We began with an antibody Fv modelled against a bacterial 4Fe-4S ferredoxin-type domain-containing protein. Its heavy chain lay across the target's strands, and its light chain met the neighbouring loops. Every structure and binding effect here was predicted by a model, and experiments might show something different.

Our target was: MRRVTPDTIAVVDLAVCDRCGLCLPLCPPEAIHLELNILTVDDATCTGCEKCVAPCPVGALAMTPLTPDSRLLTPSHAGR

Our starting design was: VH: QVQLVQSGAEVKKPGSSVKVSCKASGGSFSYYLFHWVRQAPGQGLEYLGYILPSYGLTNYNEKFKGRVTITADKSTSTAYMELSSLRSEDTAVYYCARLPGGGGGGGIGYWGQGTMVTVSS VL: DVVMTQSPLSLPVTLGQPASISCRSSQSLDDSYGGNGLYWFQQRPGQSPRRLIYKVSNRDSGVPDRFSGSGSGTDFTLKISRVEAEDVGVYYCMQSLVFPATFGQGTKLEIK

Folding the sequences together gives this model.
Amino acid sequence: MRRVTPDTIAVVDLAVCDRCGLCLPLCPPEAIHLELNILTVDDATCTGCEKCVAPCPVGALAMTPLTPDSRLLTPSHAGR
Amino acid sequence: QVQLVQSGAEVKKPGSSVKVSCKASGGSFSYYLFHWVRQAPGQGLEYLGYILPSYGLTNYNEKFKGRVTITADKSTSTAYMELSSLRSEDTAVYYCARLPGGGGGGGIGYWGQGTMVTVSS
Amino acid sequence: DVVMTQSPLSLPVTLGQPASISCRSSQSLDDSYGGNGLYWFQQRPGQSPRRLIYKVSNRDSGVPDRFSGSGSGTDFTLKISRVEAEDVGVYYCMQSLVFPATFGQGTKLEIK
Repeated sequence: MRRVTPDTIAVVDLAVCDRCGLCLPLCPPEAIHLELNILTVDDATCTGCEKCVAPCPVGALAMTPLTPDSRLLTPSHAGR
Repeated sequence: QVQLVQSGAEVKKPGSSVKVSCKASGGSFSYYLFHWVRQAPGQGLEYLGYILPSYGLTNYNEKFKGRVTITADKSTSTAYMELSSLRSEDTAVYYCARLPGGGGGGGIGYWGQGTMVTVSS
Repeated sequence: DVVMTQSPLSLPVTLGQPASISCRSSQSLDDSYGGNGLYWFQQRPGQSPRRLIYKVSNRDSGVPDRFSGSGSGTDFTLKISRVEAEDVGVYYCMQSLVFPATFGQGTKLEIK
């Protein structure tokens, strides 16, 4: 995969996640946190590498587009 | 860079409700925990609860005995906290905050400017 | 709930001298991946809290290197090697390992 600013980040489906923490050591930039009994992924740190997705035993992680603000290549977004 | 902008100060009577808003900009809204923390005048910080907007998943500090309700509107990137059955001891500055806090650090790291809620008869 | 206990609650310090703030938790904050859910915040007069230190010992961006954090288990410390006038404010420790997040009582740092 080419090195660029990521278009996608890993996000967790908390209805599926069993909070086992297996994905934490699999994330090279350490973007994944388990706090308040909730797994979260820090958008500022995630590189979009997808290494955490396939190893999740319950399939709780998926790649999702960054927010509209993070995807803006043009000045305005009001639907134009 | 994430910014959290809260609604303005409010003065309320005992027994009424208040709803404070927190608009997020400059980052993802749906996939992060948005927290509410309050601070009575001259006192420390007290945690109320969170919402994860993507699922509407909430959790509330039991100390508030069901008086707090946290909601979110993904279309406006805005979280809300409503506190009902107000008492004089609910007079405080109410903060919204995001977890994780960015920069790889985890924890609460982005804070709103605070909303003063005064409860007086 | 995890009880977080800070000492001292009031900390008058001579400008240029060191300061040390203790935080003790009612249960271990060690996690299974070697991290700790312990954070330090600074609140200057009239301002929102600002994260200083995340996960025990890591300085947040823009935090001067005179601030340092240490500890493990139930005992944690924030140190300021040389207090400056801009350091006036209240310092809080927080745990976010288990729900609900809980804060220490705060330590008011003043220049005497």

Numbering is sequential along each chain, and residues marked heavy or light are the antibody's. Heavy Leu33 rested against target Ile38 and Thr40, while heavy Tyr55 hydrogen-bonded to the backbone of target Val12 and leaned on Leu14. Light Ser96 and Leu97 held target Leu36, backbone to backbone. Next door, target Glu35 accepted hydrogen bonds from both chains and lay against heavy Leu99. Each mutant was built on, and compared with, the best design so far, which I'll call the parent.

The first mutant changed heavy His35 to Met and heavy Tyr55 to Leu. Predicted affinity fell. The histidine had only grazed target Leu36, whereas the tyrosine had made a hydrogen bond that leucine's side chain cannot. That loss was a plausible cause, but no reliable pose emerged to check it.

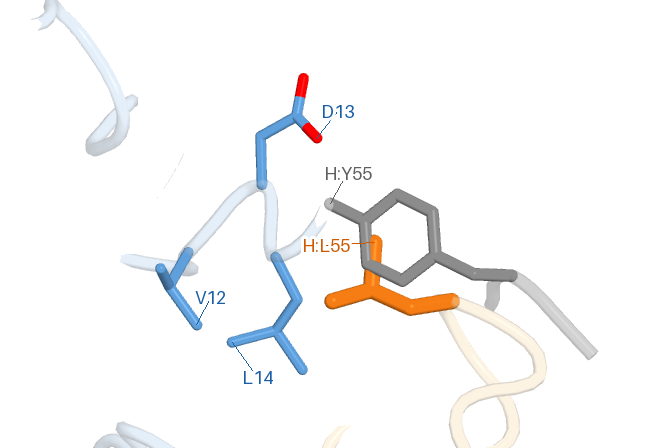
Heavy Tyr55 (gray) to Leu (orange) is overlaid on the parent's pose, with target Val12, Asp13 and Leu14 in blue. Each close-up shows one of several predicted models, with close polar atoms joined by dashes; the text follows the consensus of the predictions, so the two can differ.

With heavy Tyr55 to Glu, heavy Gly103 to Gln and light Phe99 to Tyr, predicted affinity also fell. This complex was too uncertain to interpret, although glutamate seemed a poor substitute for a ring that had covered target Leu14.

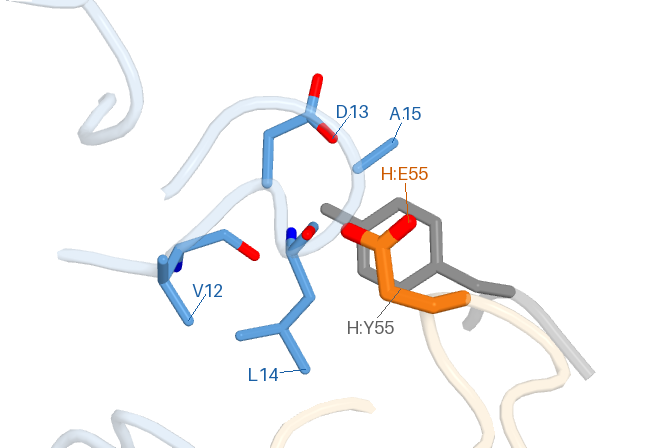
Heavy Tyr55 to Glu is overlaid on the parent's pose near target Val12 and Leu14.

Next came light Tyr39 to Asn and light Val98 to Gln, and predicted affinity held about level. The tyrosine's hydrogen bond to target Glu35 disappeared, as did other contacts with that glutamate, while heavy Leu52 reached target Thr40. The bond was apparently dispensable, or its loss was offset.

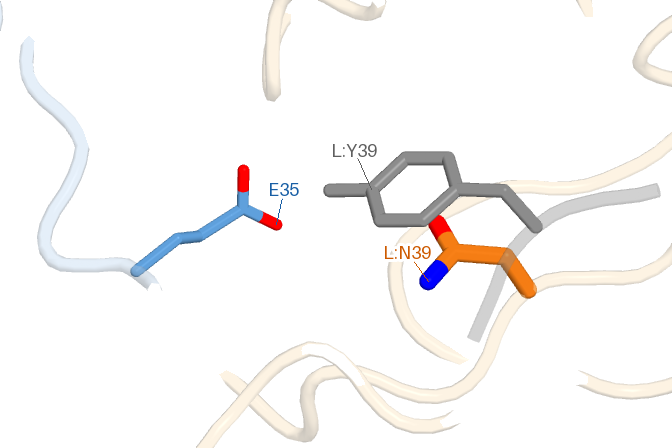
Light Tyr39 to Asn appears beside target Glu35.

Heavy Gly26 to Arg with heavy Gly102 to Asp left predicted affinity essentially unchanged. The pose shifted, a faint contact between heavy Gly102 and target Asp42 went, and neither new charge found a steady partner.

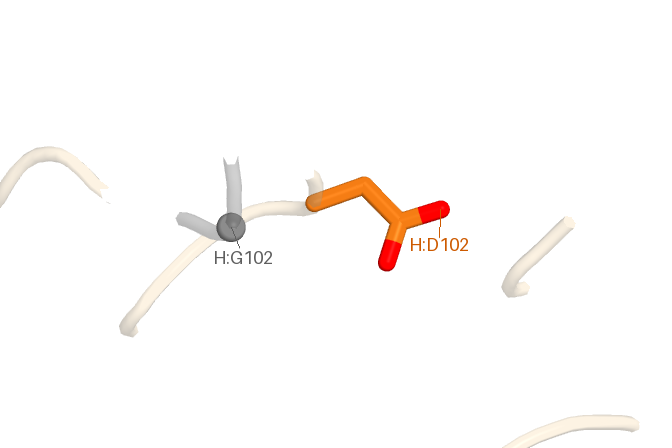
Heavy Gly102 to Asp is shown with the parent overlaid on the new pose.

When heavy Gly106 went to Leu and light Tyr39 to Arg, predicted affinity fell. Both original residues had bordered target Glu35. Crowding there was possible, but the mutant could not be placed with confidence.

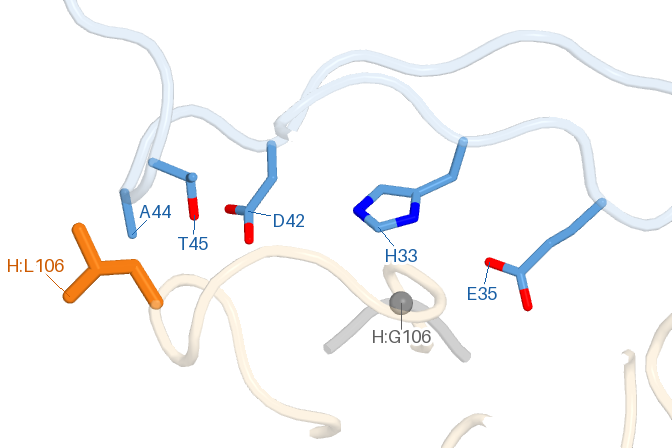
Heavy Gly106 to Leu is overlaid on the parent's pose near target His33, Glu35 and Asp42.

The next mutant combined heavy Tyr31 to Phe, heavy Leu99 to Arg and heavy Gly102 to Thr. Predicted affinity rose sharply, and this became the parent. Where leucine had merely rested against target Glu35, arginine formed salt bridges with both Glu35 and Asp42, hydrogen-bonded to Thr40 and lay against His33. In the shifted pose, heavy Phe31 traded target Val11 for Ile9 and Asp43, and heavy Thr102 hydrogen-bonded to target Thr45. A positive charge between two acids was an attractive explanation, but the mutations arrived together and shared the credit.

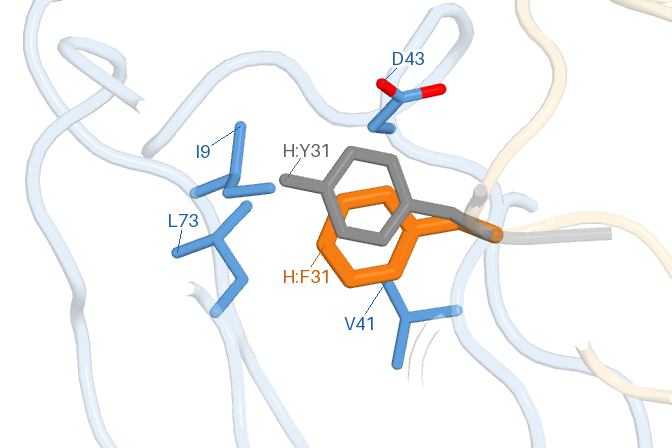
Heavy Tyr31 to Phe appears near target Ile9 and Asp43, with the parent overlaid on the new pose.

Changing heavy Arg99 to Leu, light Val98 to Leu and light Phe99 to Leu made predicted affinity fall steeply. No dependable pose remained. Leucine could not keep the arginine's salt bridges, and removing the phenylalanine ring from target Leu36 may have added to the cost.

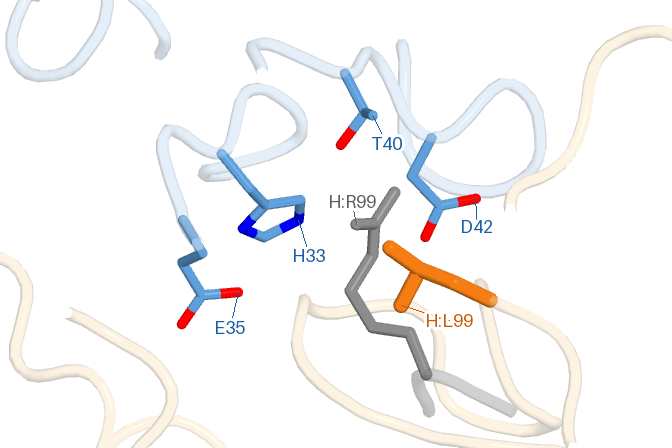
Heavy Arg99 to Leu is shown among target His33, Glu35, Thr40 and Asp42.

For heavy Tyr32 to Met with heavy Tyr55 to Leu, predicted affinity fell. Methionine still touched target Asp42, and leucine still touched Leu14. However, the hydrogen bond to target Val12 was gone, along with heavy Arg99's salt bridge to Asp42. Packing alone seemed insufficient.

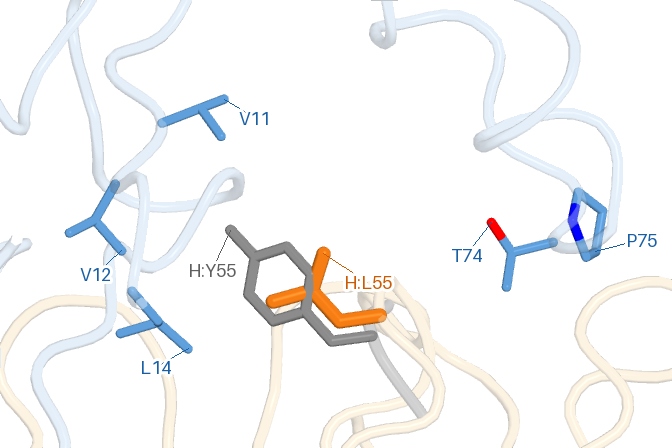
Heavy Tyr55 to Leu appears with target Val11, Val12 and Leu14.

Then came heavy Ser54 to Tyr and light Tyr39 to Leu. Predicted affinity rose, and both were carried forward. The serine had lacked a steady partner, but the larger ring reached the hydrophobic target Val11. Light Leu39 gave up a marginal contact with target Glu35, while light Lys55 gained a salt bridge to target Glu30. Either mutation could have helped.

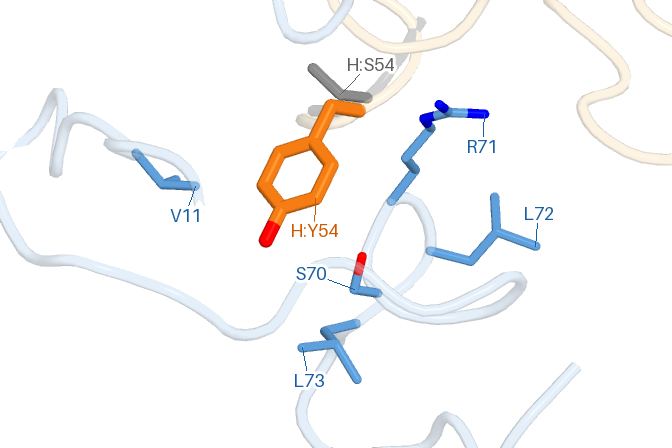
Heavy Ser54 to Tyr is drawn near target Val11 and Leu73.

Heavy Tyr55 to Glu together with heavy Arg99 to Asn produced a large fall in predicted affinity. Glutamate stayed against target Leu14 but lost the bond to Val12. Asparagine hydrogen-bonded to target Glu35 but, being short and neutral, could not bridge the two acids.

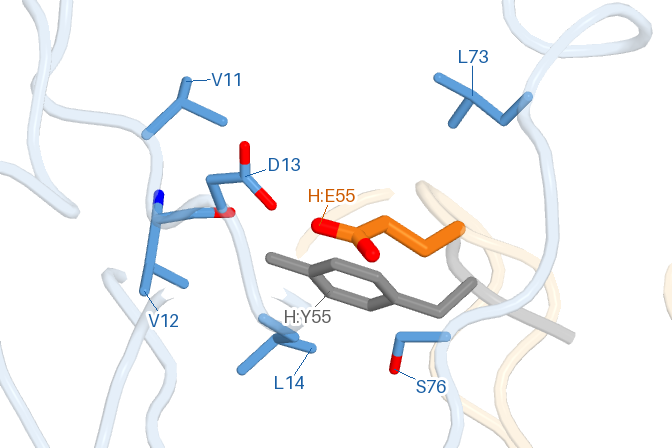
Heavy Tyr55 to Glu is shown with target Val12, Asp13 and Leu14.

With heavy Tyr54 to Arg, light Val98 to Tyr and light Phe99 to Trp, predicted affinity fell sharply. The arginine exchanged packing on target Val11 for a salt bridge to Asp43. Light Trp99 lost the backbone hydrogen bond to target Asn37, and heavy Leu33 came away from target Glu35 and Ile38. An extra salt bridge apparently could not make up for the disruption.

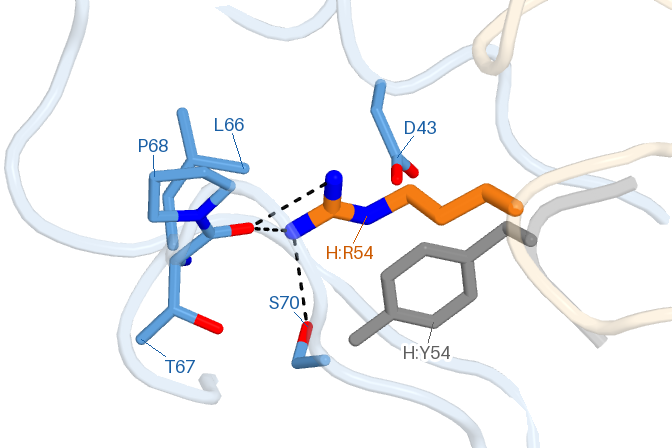
Heavy Tyr54 to Arg appears near target Asp43, with the parent overlaid on the new pose.

Another mutant carried heavy Tyr54 to Phe, heavy Arg99 to Leu and light Val98 to Leu, and its predicted affinity fell. Phenylalanine kept target Val11 and added Leu73, but heavy Leu99 only brushed target Glu35. The pose moved, and heavy Thr102 lost its bond to target Thr45. The missing arginine was the likeliest cause, though it was not changed alone.

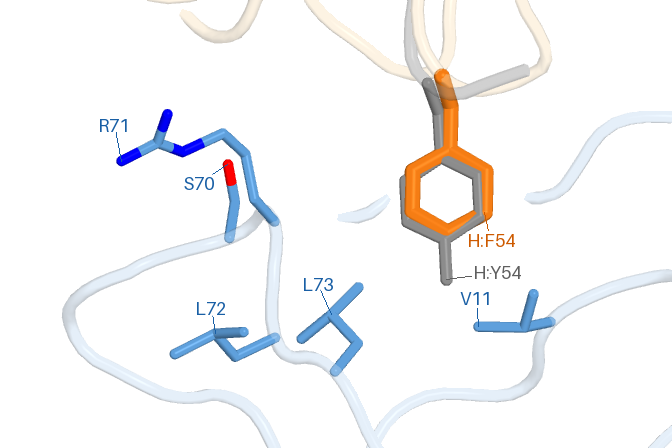
Heavy Tyr54 to Phe is drawn beside target Val11 and Leu73.

After heavy Phe34 to Ile and heavy Leu57 to Val, predicted affinity rose, giving us a new parent. Heavy position 34 had no steady contact before or after, so any effect was presumably indirect. Heavy position 57 switched from target Ile38 to Leu14. Meanwhile, heavy Leu52 picked up target Ile38, heavy Leu33 reached target Thr40, and heavy Tyr50 hydrogen-bonded to the backbone of target Leu36. This refitting may have outweighed the light chain's lost backbone bonds to target Asn37.

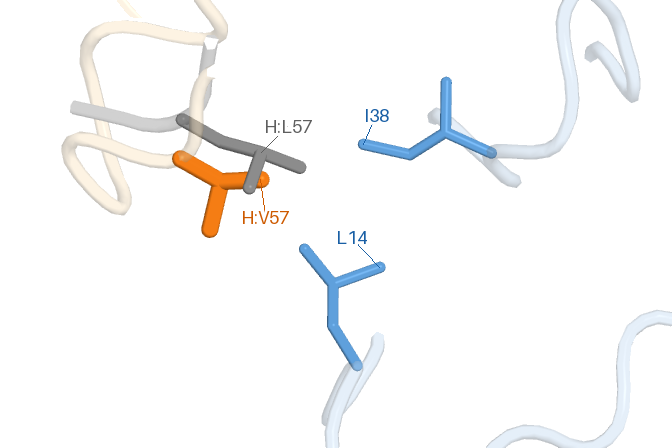
Heavy Leu57 to Val is shown with target Leu14 and Ile38.

Heavy Tyr50 to Trp, heavy Gly105 to Thr and light Tyr33 to Val came next, and predicted affinity fell. Tryptophan preserved its predecessor's contacts, and threonine settled against target His33. Valine, however, kept only target Gly21, losing Pro25 and the hydrogen bond to Cys20's backbone. Heavy Thr102 also lost its bond to target Thr45, so either site could have been responsible.

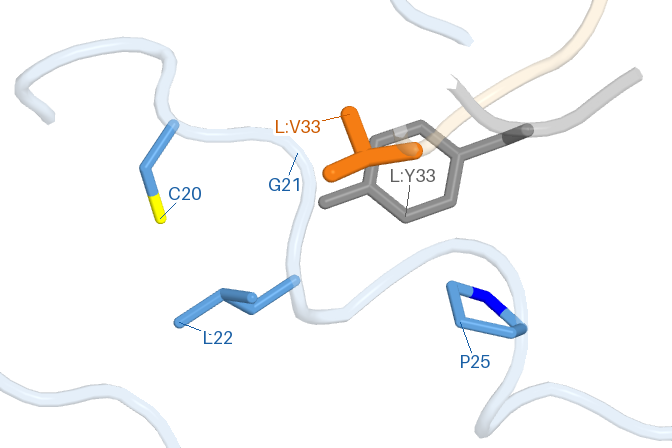
Light Tyr33 to Val appears beside target Cys20, Gly21 and Pro25.

The mutant with light Lys55 to Arg and light Ala101 to Arg showed a steep fall in predicted affinity. The lysine had paired with target Glu30, and the alanine had sat against target Leu36. Since the first mutation conserved charge, a bulky cation beside Leu36 seemed the likelier problem, but there was no trustworthy pose to confirm it.

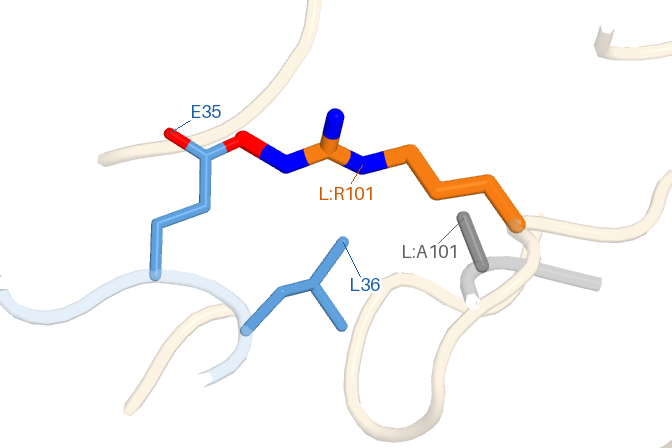
Light Ala101 to Arg is drawn with target Glu35 and Leu36.

The best design therefore carried heavy Tyr31 to Phe, Phe34 to Ile, Ser54 to Tyr, Leu57 to Val, Leu99 to Arg and Gly102 to Thr, plus light Tyr39 to Leu. Its predicted affinity stood far above the starting design's, and its interface was modelled with confidence.

Its sequence was: VH: QVQLVQSGAEVKKPGSSVKVSCKASGGSFSFYLIHWVRQAPGQGLEYLGYILPYYGVTNYNEKFKGRVTITADKSTSTAYMELSSLRSEDTAVYYCARRPGTGGGGGIGYWGQGTMVTVSS VL: DVVMTQSPLSLPVTLGQPASISCRSSQSLDDSYGGNGLLWFQQRPGQSPRRLIYKVSNRDSGVPDRFSGSGSGTDFTLKISRVEAEDVGVYYCMQSLVFPATFGQGTKLEIK

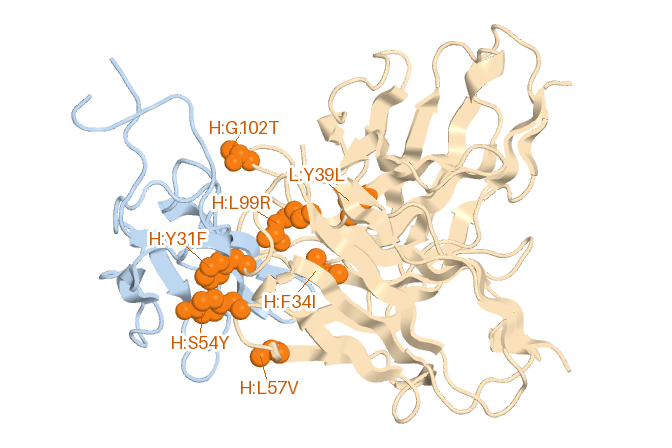
The whole complex shows the target in pale blue and the antibody in pale orange, with side chains changed from the start as orange spheres.

So what did this target want? The predictions favored arginine at heavy 99, spanning target Glu35 and Asp42, accompanied by phenylalanine at heavy 31 near target Ile9 and a hydrogen-bonding threonine at heavy 102. They favored tyrosines at heavy 55 and light 33, where one side chain could both pack and bond to the target's backbone. Across target Val11, Leu14, Leu36 and Ile38, they favored rings at heavy 50 and 54 and aliphatic side chains at heavy 33, 52 and 57. Light 96 and 97 held target Leu36 through their backbones, and light Lys55 supplied a charge for target Glu30.

The things to avoid, in these predictions, were neutralizing heavy 99, replacing the tyrosines at heavy 55 or light 33, and adding bulk at light 99 or 101 beside target Leu36. Because every mutant carried several mutations, each of those preferences remained an inference.